# Fitting a nanobody to a CheX-like domain

A surface that mixes carboxylates with hydrophobic side chains poses a chemical problem: a binder must cover the nonpolar groups without stranding charges away from water. Such a site occurs on a chemotaxis phosphatase CheX-like domain-containing protein from Sulfurimonas. All structures and binding outcomes here come from computation, not measurement.

Target sequence: MMIENIENAAKNFCIHQLGIECQKRKNYKNEKKFIASIDIIVNNGDKYRVFIAANKAFIQGIATLFLEEEKSDMETLQDMTLESANLIVGSAKVIAEESENPYEIGTPFFESIAPFDINYDTMVTLANDTKELIIAVKRLDA

Starting nanobody: QVQLVESGGGLVQAGGSLRLSCAASGSGLGDYFNGWYRQAPGKQRELVAAILRSGLTKYADSVKGRFTLSRDNAKNTVYLQMNSLKPEDTAVYYCNVYLLERYWGQGTQVTVSS

Co-folded model of the target and the binder:
Amino acid sequence: MMIENIENAAKNFCIHQLGIECQKRKNYKNEKKFIASIDIIVNNGDKYRVFIAANKAFIQGIATLFLEEEKSDMETLQDMTLESANLIVGSAKVIAEESENPYEIGTPFFESIAPFDINYDTMVTLANDTKELIIAVKRLDA
Amino acid sequence: QVQLVESGGGLVQAGGSLRLSCAASGSGLGDYFNGWYRQAPGKQRELVAAILRSGLTKYADSVKGRFTLSRDNAKNTVYLQMNSLKPEDTAVYYCNVYLLERYWGQGTQVTVSS
């Protein structure tokens, strides 16, 4: 399934880049998330929107990895949110190609900073300590 | 795959200038994070300057106002203009890009004599 590949890519990113083990959780905290989206187009023309929604602690971890900054400004955190969507969904694309399910991905788009309240078809929550990441997928009508 | 080639290093007197170039083959640099790092003997590698996907630039405090990073997407090249060089800037300078993983160039030596 598409969301399973994205979940696996996110777990790999957590371990290999952030040095933390992100584990699946049943629930997520009702707090502000940095939310980005990126579209997927499958060969048959089906279109999906993937939402990457992460709390500040998660996004700051990415900023620290890339920029060696312990406290980043809002513009930087918004950019790192876009990068997180591109990295995670791009890695998932590689997994999909290895399973003979290739698709195209679009340019990431910054949605908002808000508690997660987005309509979706499938969703997973990953967390380690204070860091939290939500992955949500919605099929788009043709 | 991405190959990165740094150029423009050399020996320069304090107060002088150098312009480093990082040319990429393969994917375009403007699609991804690009950074310049440096490593002096006996020290850990440190970030010098970075340009983000949005075009936002970031600089280490030690180089702000002296170094300027720019990107030419048509030539798939990132430049680091280094002015008012100090002996403390002596290091091997590495370009990198982060696609799905991080790729490094082989480095270019900058030596600033007093």

Numbering is sequential along each chain rather than by an antibody scheme. Substitutions always belong to the binder, and each variant is built on and compared with the running best, initially the starting nanobody.

## 1. F33S, L52N and S54M

In CDR1, F33 rests against target F66. In CDR2, L52 contacts target D79 and M80, while S54 hydrogen-bonds to D79. Carrying these substitutions, the nanobody is predicted to bind far more weakly and is discarded. No reliable pose emerges; losing hydrophobic surface and a hydroxyl together may be responsible.

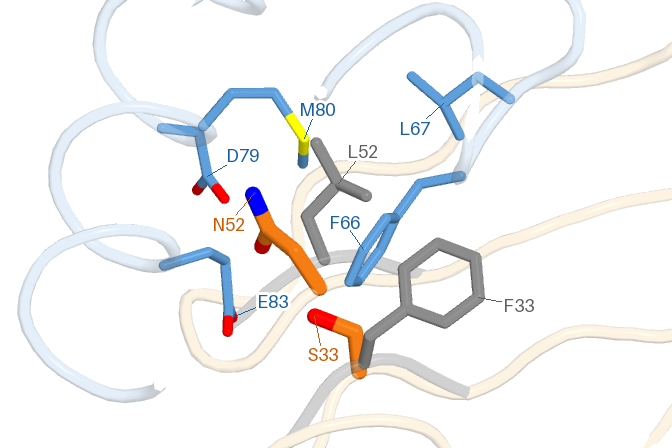
L52N and F33S laid onto the earlier pose near target F66, D79 and M80, with old side chains gray, new ones orange and target residues blue. Here and below, any dashes link polar atoms that lie close in one sampled model; the discussion ignores those that don't recur across predictions.

## 2. S54D, K58F and L100P

S54 bonds to target D79. K58 in CDR2 contacts target L67, forms a salt bridge with E69 and hydrogen-bonds to T76. L100 in CDR3 meets target G90 and S91. With these substitutions in place, predicted binding falls sharply, and they are dropped. The pose is uncertain, but adding negative charge and removing positive charge plausibly suits this acidic surface poorly. Proline may also constrain CDR3.

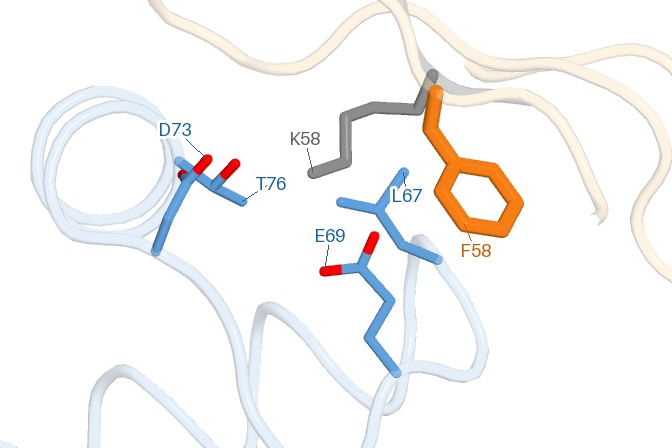
K58F laid onto the earlier pose beside target L67, E69 and T76.

## 3. R53G, S54D and L56H

Within CDR2, R53 pairs with target E83 and touches N86, S54 bonds to D79, and L56 lies against E75. The variant is predicted to underperform the running best and is set aside. G53 reaches E83 only through a backbone hydrogen bond, H56 contacts D79, and K58 loses its salt bridge. D54 sits close to target D79, so repulsion probably contributes.

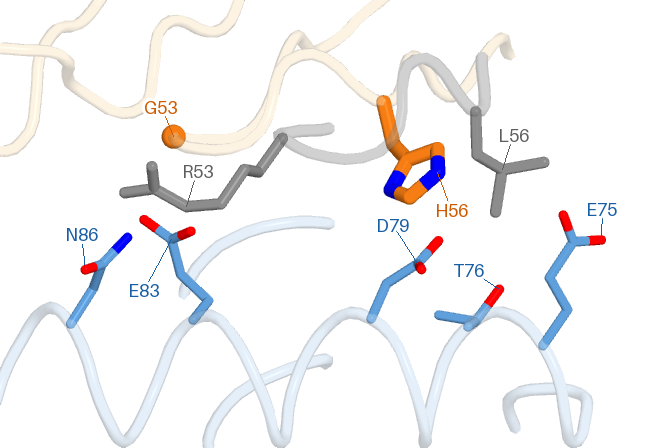
R53G and L56H near target E75, D79 and E83.

## 4. R102Q

R102 in CDR3 only grazes target L65 and F66. In silico, R102Q should lower affinity, so arginine stays. The glutamine finds no consistent partner. Losing positive charge near an acidic target might matter, but such faint contacts do not explain the result.

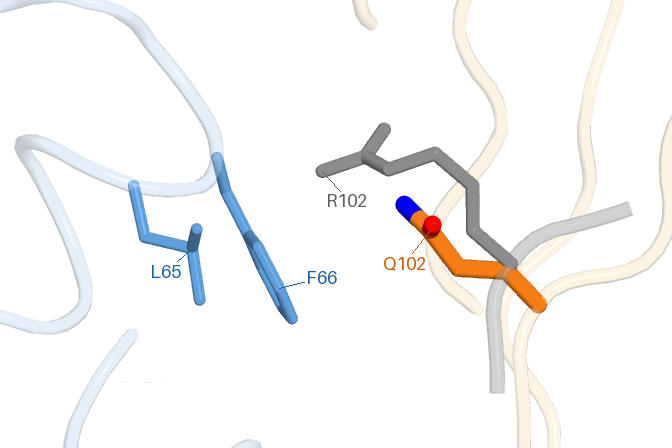
R102Q beside target L65 and F66.

## 5. L100S

L100 covers target G90 and S91 on a helix. Predicted binding after L100S is worse than that of the running best, which is retained. S100 makes a backbone hydrogen bond to S91. In this setting, that bond apparently does not repay the lost leucine packing.

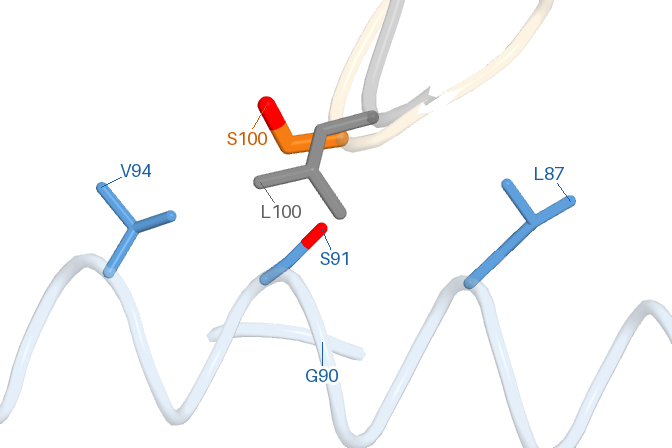
L100S near target G90 and S91.

## 6. S54R

S54 hydrogen-bonds to target D79 through both backbone and side chain. The computed effect of S54R is unfavorable, and serine remains. R54 forms a salt bridge with D79 and contacts L82, while R53 gains contacts with target N86 and P108. However, L100 loses target G90. These contacts do not clearly account for the decline.

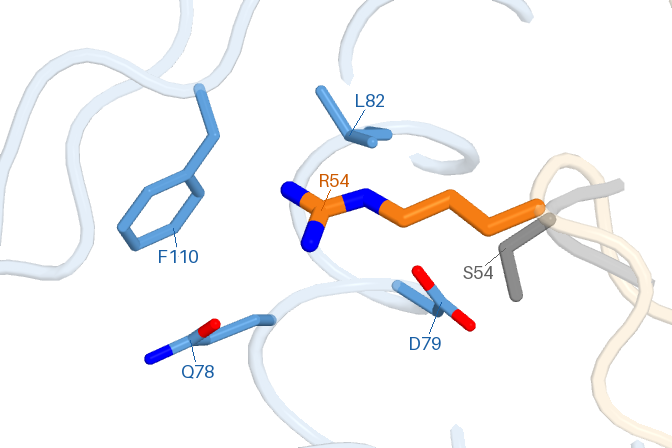
S54R beside target D79 and L82.

## 7. F33Y, Y98Q and R102K

F33 touches target F66. Y98 in CDR3 hydrogen-bonds to target Q17 and lies against F66 and L87, while R102 skims L65 and F66. Carrying these substitutions, the model is probably a weaker binder and goes no further. Y33 adds a hydrogen bond to the F66 backbone, and K102 remains peripheral. Q98 keeps only F66, suggesting that a polar amide covers this hydrophobic patch poorly.

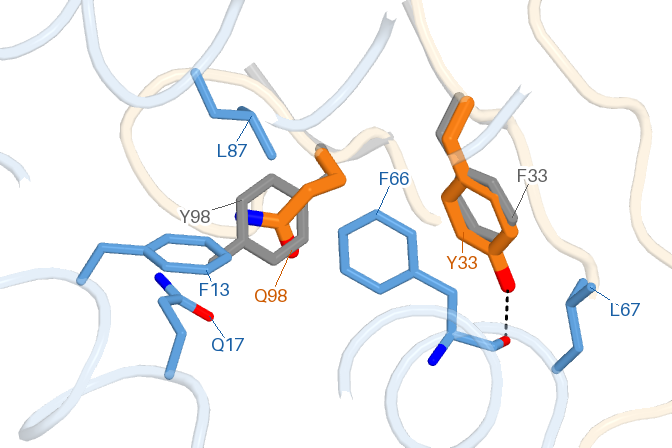
Y98Q and F33Y near target Q17, F66 and L87.

## 8. L56R, Y98V and R102Q

L56 contacts target E75, Y98 spans Q17, F66 and L87, and R102 brushes L65 and F66. With these substitutions in place, predicted binding rises, making this the running best. R56 forms salt bridges with target D73 and E75 and hydrogen-bonds to T76, although L52 loses M80. V98 preserves contact with F66 and L87. Q102 now bonds to Q17 and meets F66, perhaps using room vacated by tyrosine. Charge pairing is an attractive explanation, but the contributions cannot be separated.

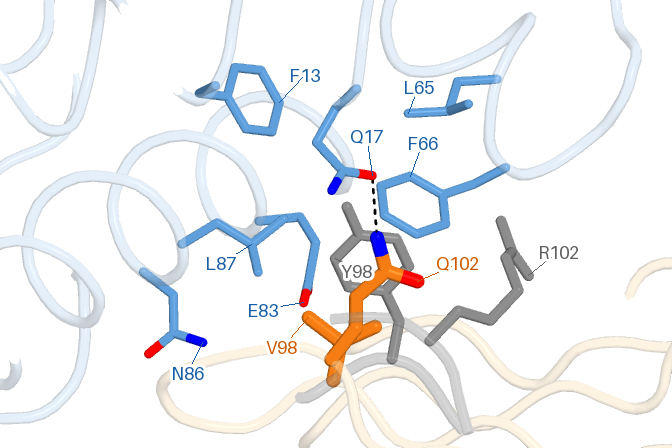
Y98V and R102Q among target Q17, F66 and L87.

## 9. S54R

S54 still hydrogen-bonds to target D79, now with R56 nearby. Assessed in this background, S54R is predicted to outperform the running best and is carried forward. R54 again pairs with D79 and touches L82, but also hydrogen-bonds to target Q78 and the E75 backbone. This fuller engagement may explain the contrast with variant 6: the same substitution can have opposite effects in different surroundings.

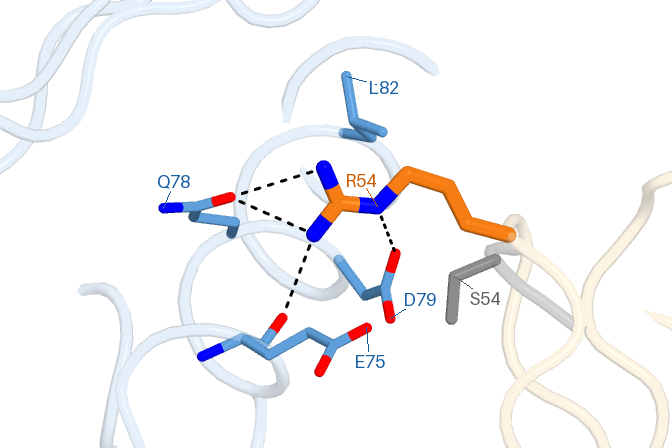
S54R among target E75, Q78, D79 and L82.

## 10. R54Y, R56E and K58L

R54 pairs with target D79, R56 with D73 and E75, and K58 with E69. In silico, these substitutions should greatly lower affinity, so they are rejected. The model settles on no dependable pose. Stripping these positive charges and introducing a carboxylate probably turns attraction into repulsion.

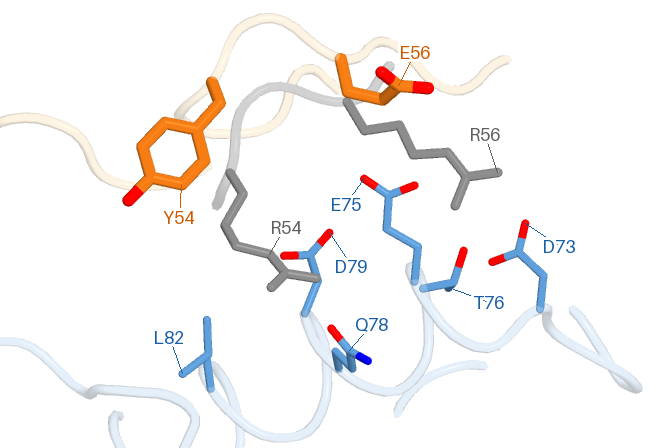
R54Y and R56E laid onto the earlier pose near target D73, E75 and D79.

## 11. L99E

L99 in CDR3 hydrogen-bonds to target N86 through its backbone. Predicted binding after L99E is on par with that of the running best, which stands. E99 keeps the bond, consistent with a side chain that contributes little.

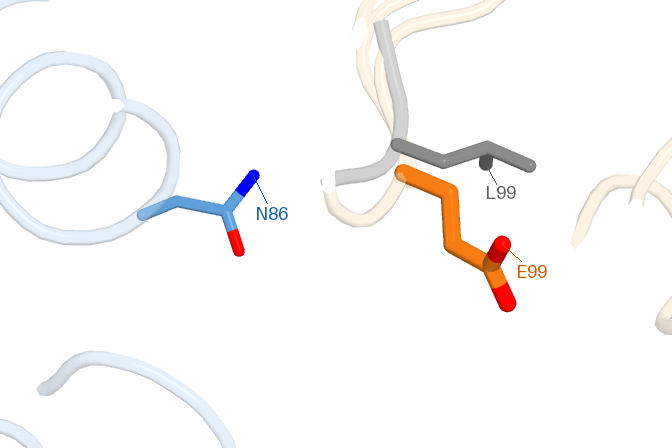
L99E beside target N86.

## 12. L99N

The same leucine, with its backbone bond to target N86, now becomes asparagine. The computed effect is roughly neutral, and leucine stays. N99 only grazes N86, suggesting that even the backbone bond is not decisive.

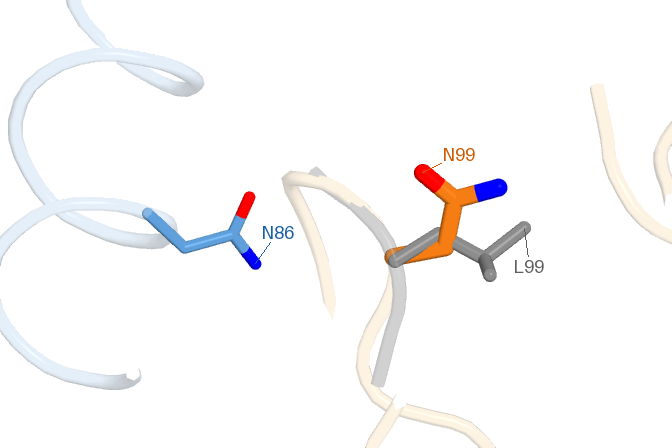
L99N beside target N86.

## 13. F33Y, A50G and E101A

F33 now contacts target F66, L67 and M80. A50 in CDR2 brushes L67, and E101 in CDR3 brushes L87. Carrying these substitutions, the nanobody is expected to bind more weakly, so none is kept. Y33 hydrogen-bonds to the F66 backbone and, through its own backbone, to E83, but loses M80. G50 has no lasting contact, and A101 remains marginal. Poorer nonpolar packing may outweigh the added bonds.

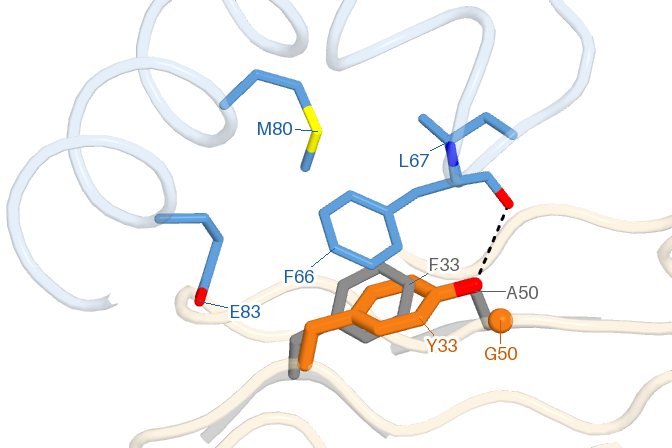
F33Y and A50G near target F66, L67, M80 and E83.

## 14. F33A, R53I and L100S

F33 lies against target F66, L67 and M80. R53 pairs with E83 and touches L82, N86 and P108, while L100 reaches G90, K93 and I105. With these substitutions in place, modelled binding rises, and the variant becomes the running best.

A33 contacts target E83 and bonds to it through the backbone. I53 lies along D79, L82 and E83, and S100 keeps G90. Binder V98 gains E83, and D31 gains a backbone bond to N86 as L99 loses its own. Smaller side chains may let the loops sit closer to the helix. Because L100S alone was unfavorable earlier, it may either suit this new setting or be a cost the others offset.

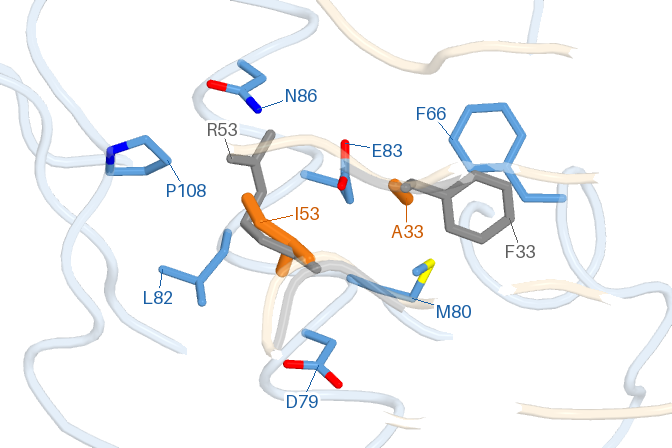
R53I and F33A near target D79, L82 and E83.

## 15. A33S, K58N and E101D

A33 meets target E83, K58 engages L67, E69 and T76, and E101 skims L87. The variant is predicted to underperform the running best by a wide margin and is discarded. S33 adds a side-chain bond to E83, D101 grazes Q17, and N58 retains only a hydrogen bond to E69. The pose shifts, breaking framework bonds from Y37 to target F66 and from L47 to E68. Losing the lysine's charge and reach is a plausible, though unisolated, cause.

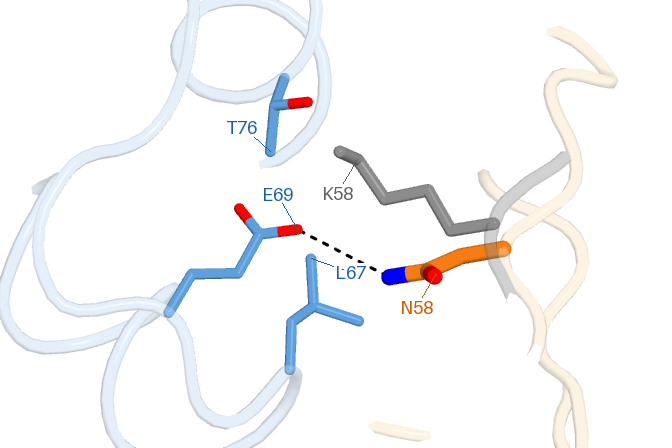
K58N near target L67, E69 and T76.

## 16. Y32L, I53V and S100N

Y32 in CDR1 lightly touches target E83 and N86, I53 spans D79, L82 and E83, and S100 meets G90. In silico, these substitutions should lower affinity substantially, and they are not adopted. N100 extends to S91 and V94, but L32 makes no persistent contact, V53 keeps only E83, and D31 loses its bond to N86. CDR1 and CDR2 may be less well seated on the helix.

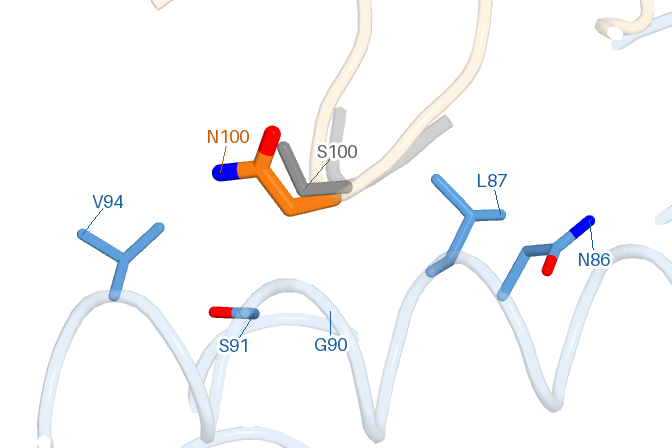
S100N near target G90, S91 and V94.

## What the predictions favor

Variant 14 is the overall best, carrying F33A, R53I, S54R, L56R, Y98V, L100S and R102Q. Its interface is confidently modelled, and its predicted binding is far better than that of the starting nanobody.

Final sequence: QVQLVESGGGLVQAGGSLRLSCAASGSGLGDYANGWYRQAPGKQRELVAAILIRGRTKYADSVKGRFTLSRDNAKNTVYLQMNSLKPEDTAVYYCNVVLSEQYWGQGTQVTVSS

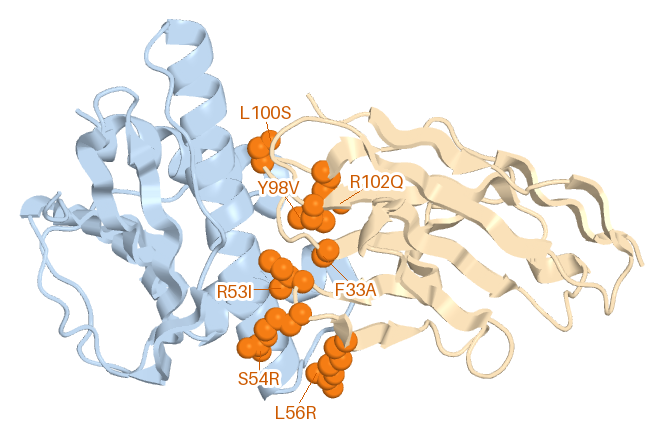
The final complex, with target pale blue, binder pale orange and substituted side chains as orange spheres.

The predictions favor long, positive side chains in CDR2: R54 facing target D79, R56 facing D73 and E75, and K58 facing E69 and T76. The benefit of R54 depends on its background.

Beside these charges, the models favor aliphatic packing by L52 and I53 along the D79 helix and by V98 against target F66 and L87. Framework Y37 and L47 hold target F66 and E68 through hydrogen bonds involving the backbone. Small A33 and S100, and polar Q102, fit within the final combination, but none is shown to help alone. Position 99 tolerates both polar replacements tried.

The predictions argue against acidic residues at 54 or 56, replacing K58, a polar amide at 98, and tyrosine or serine at 33, although each was tested only alongside other substitutions.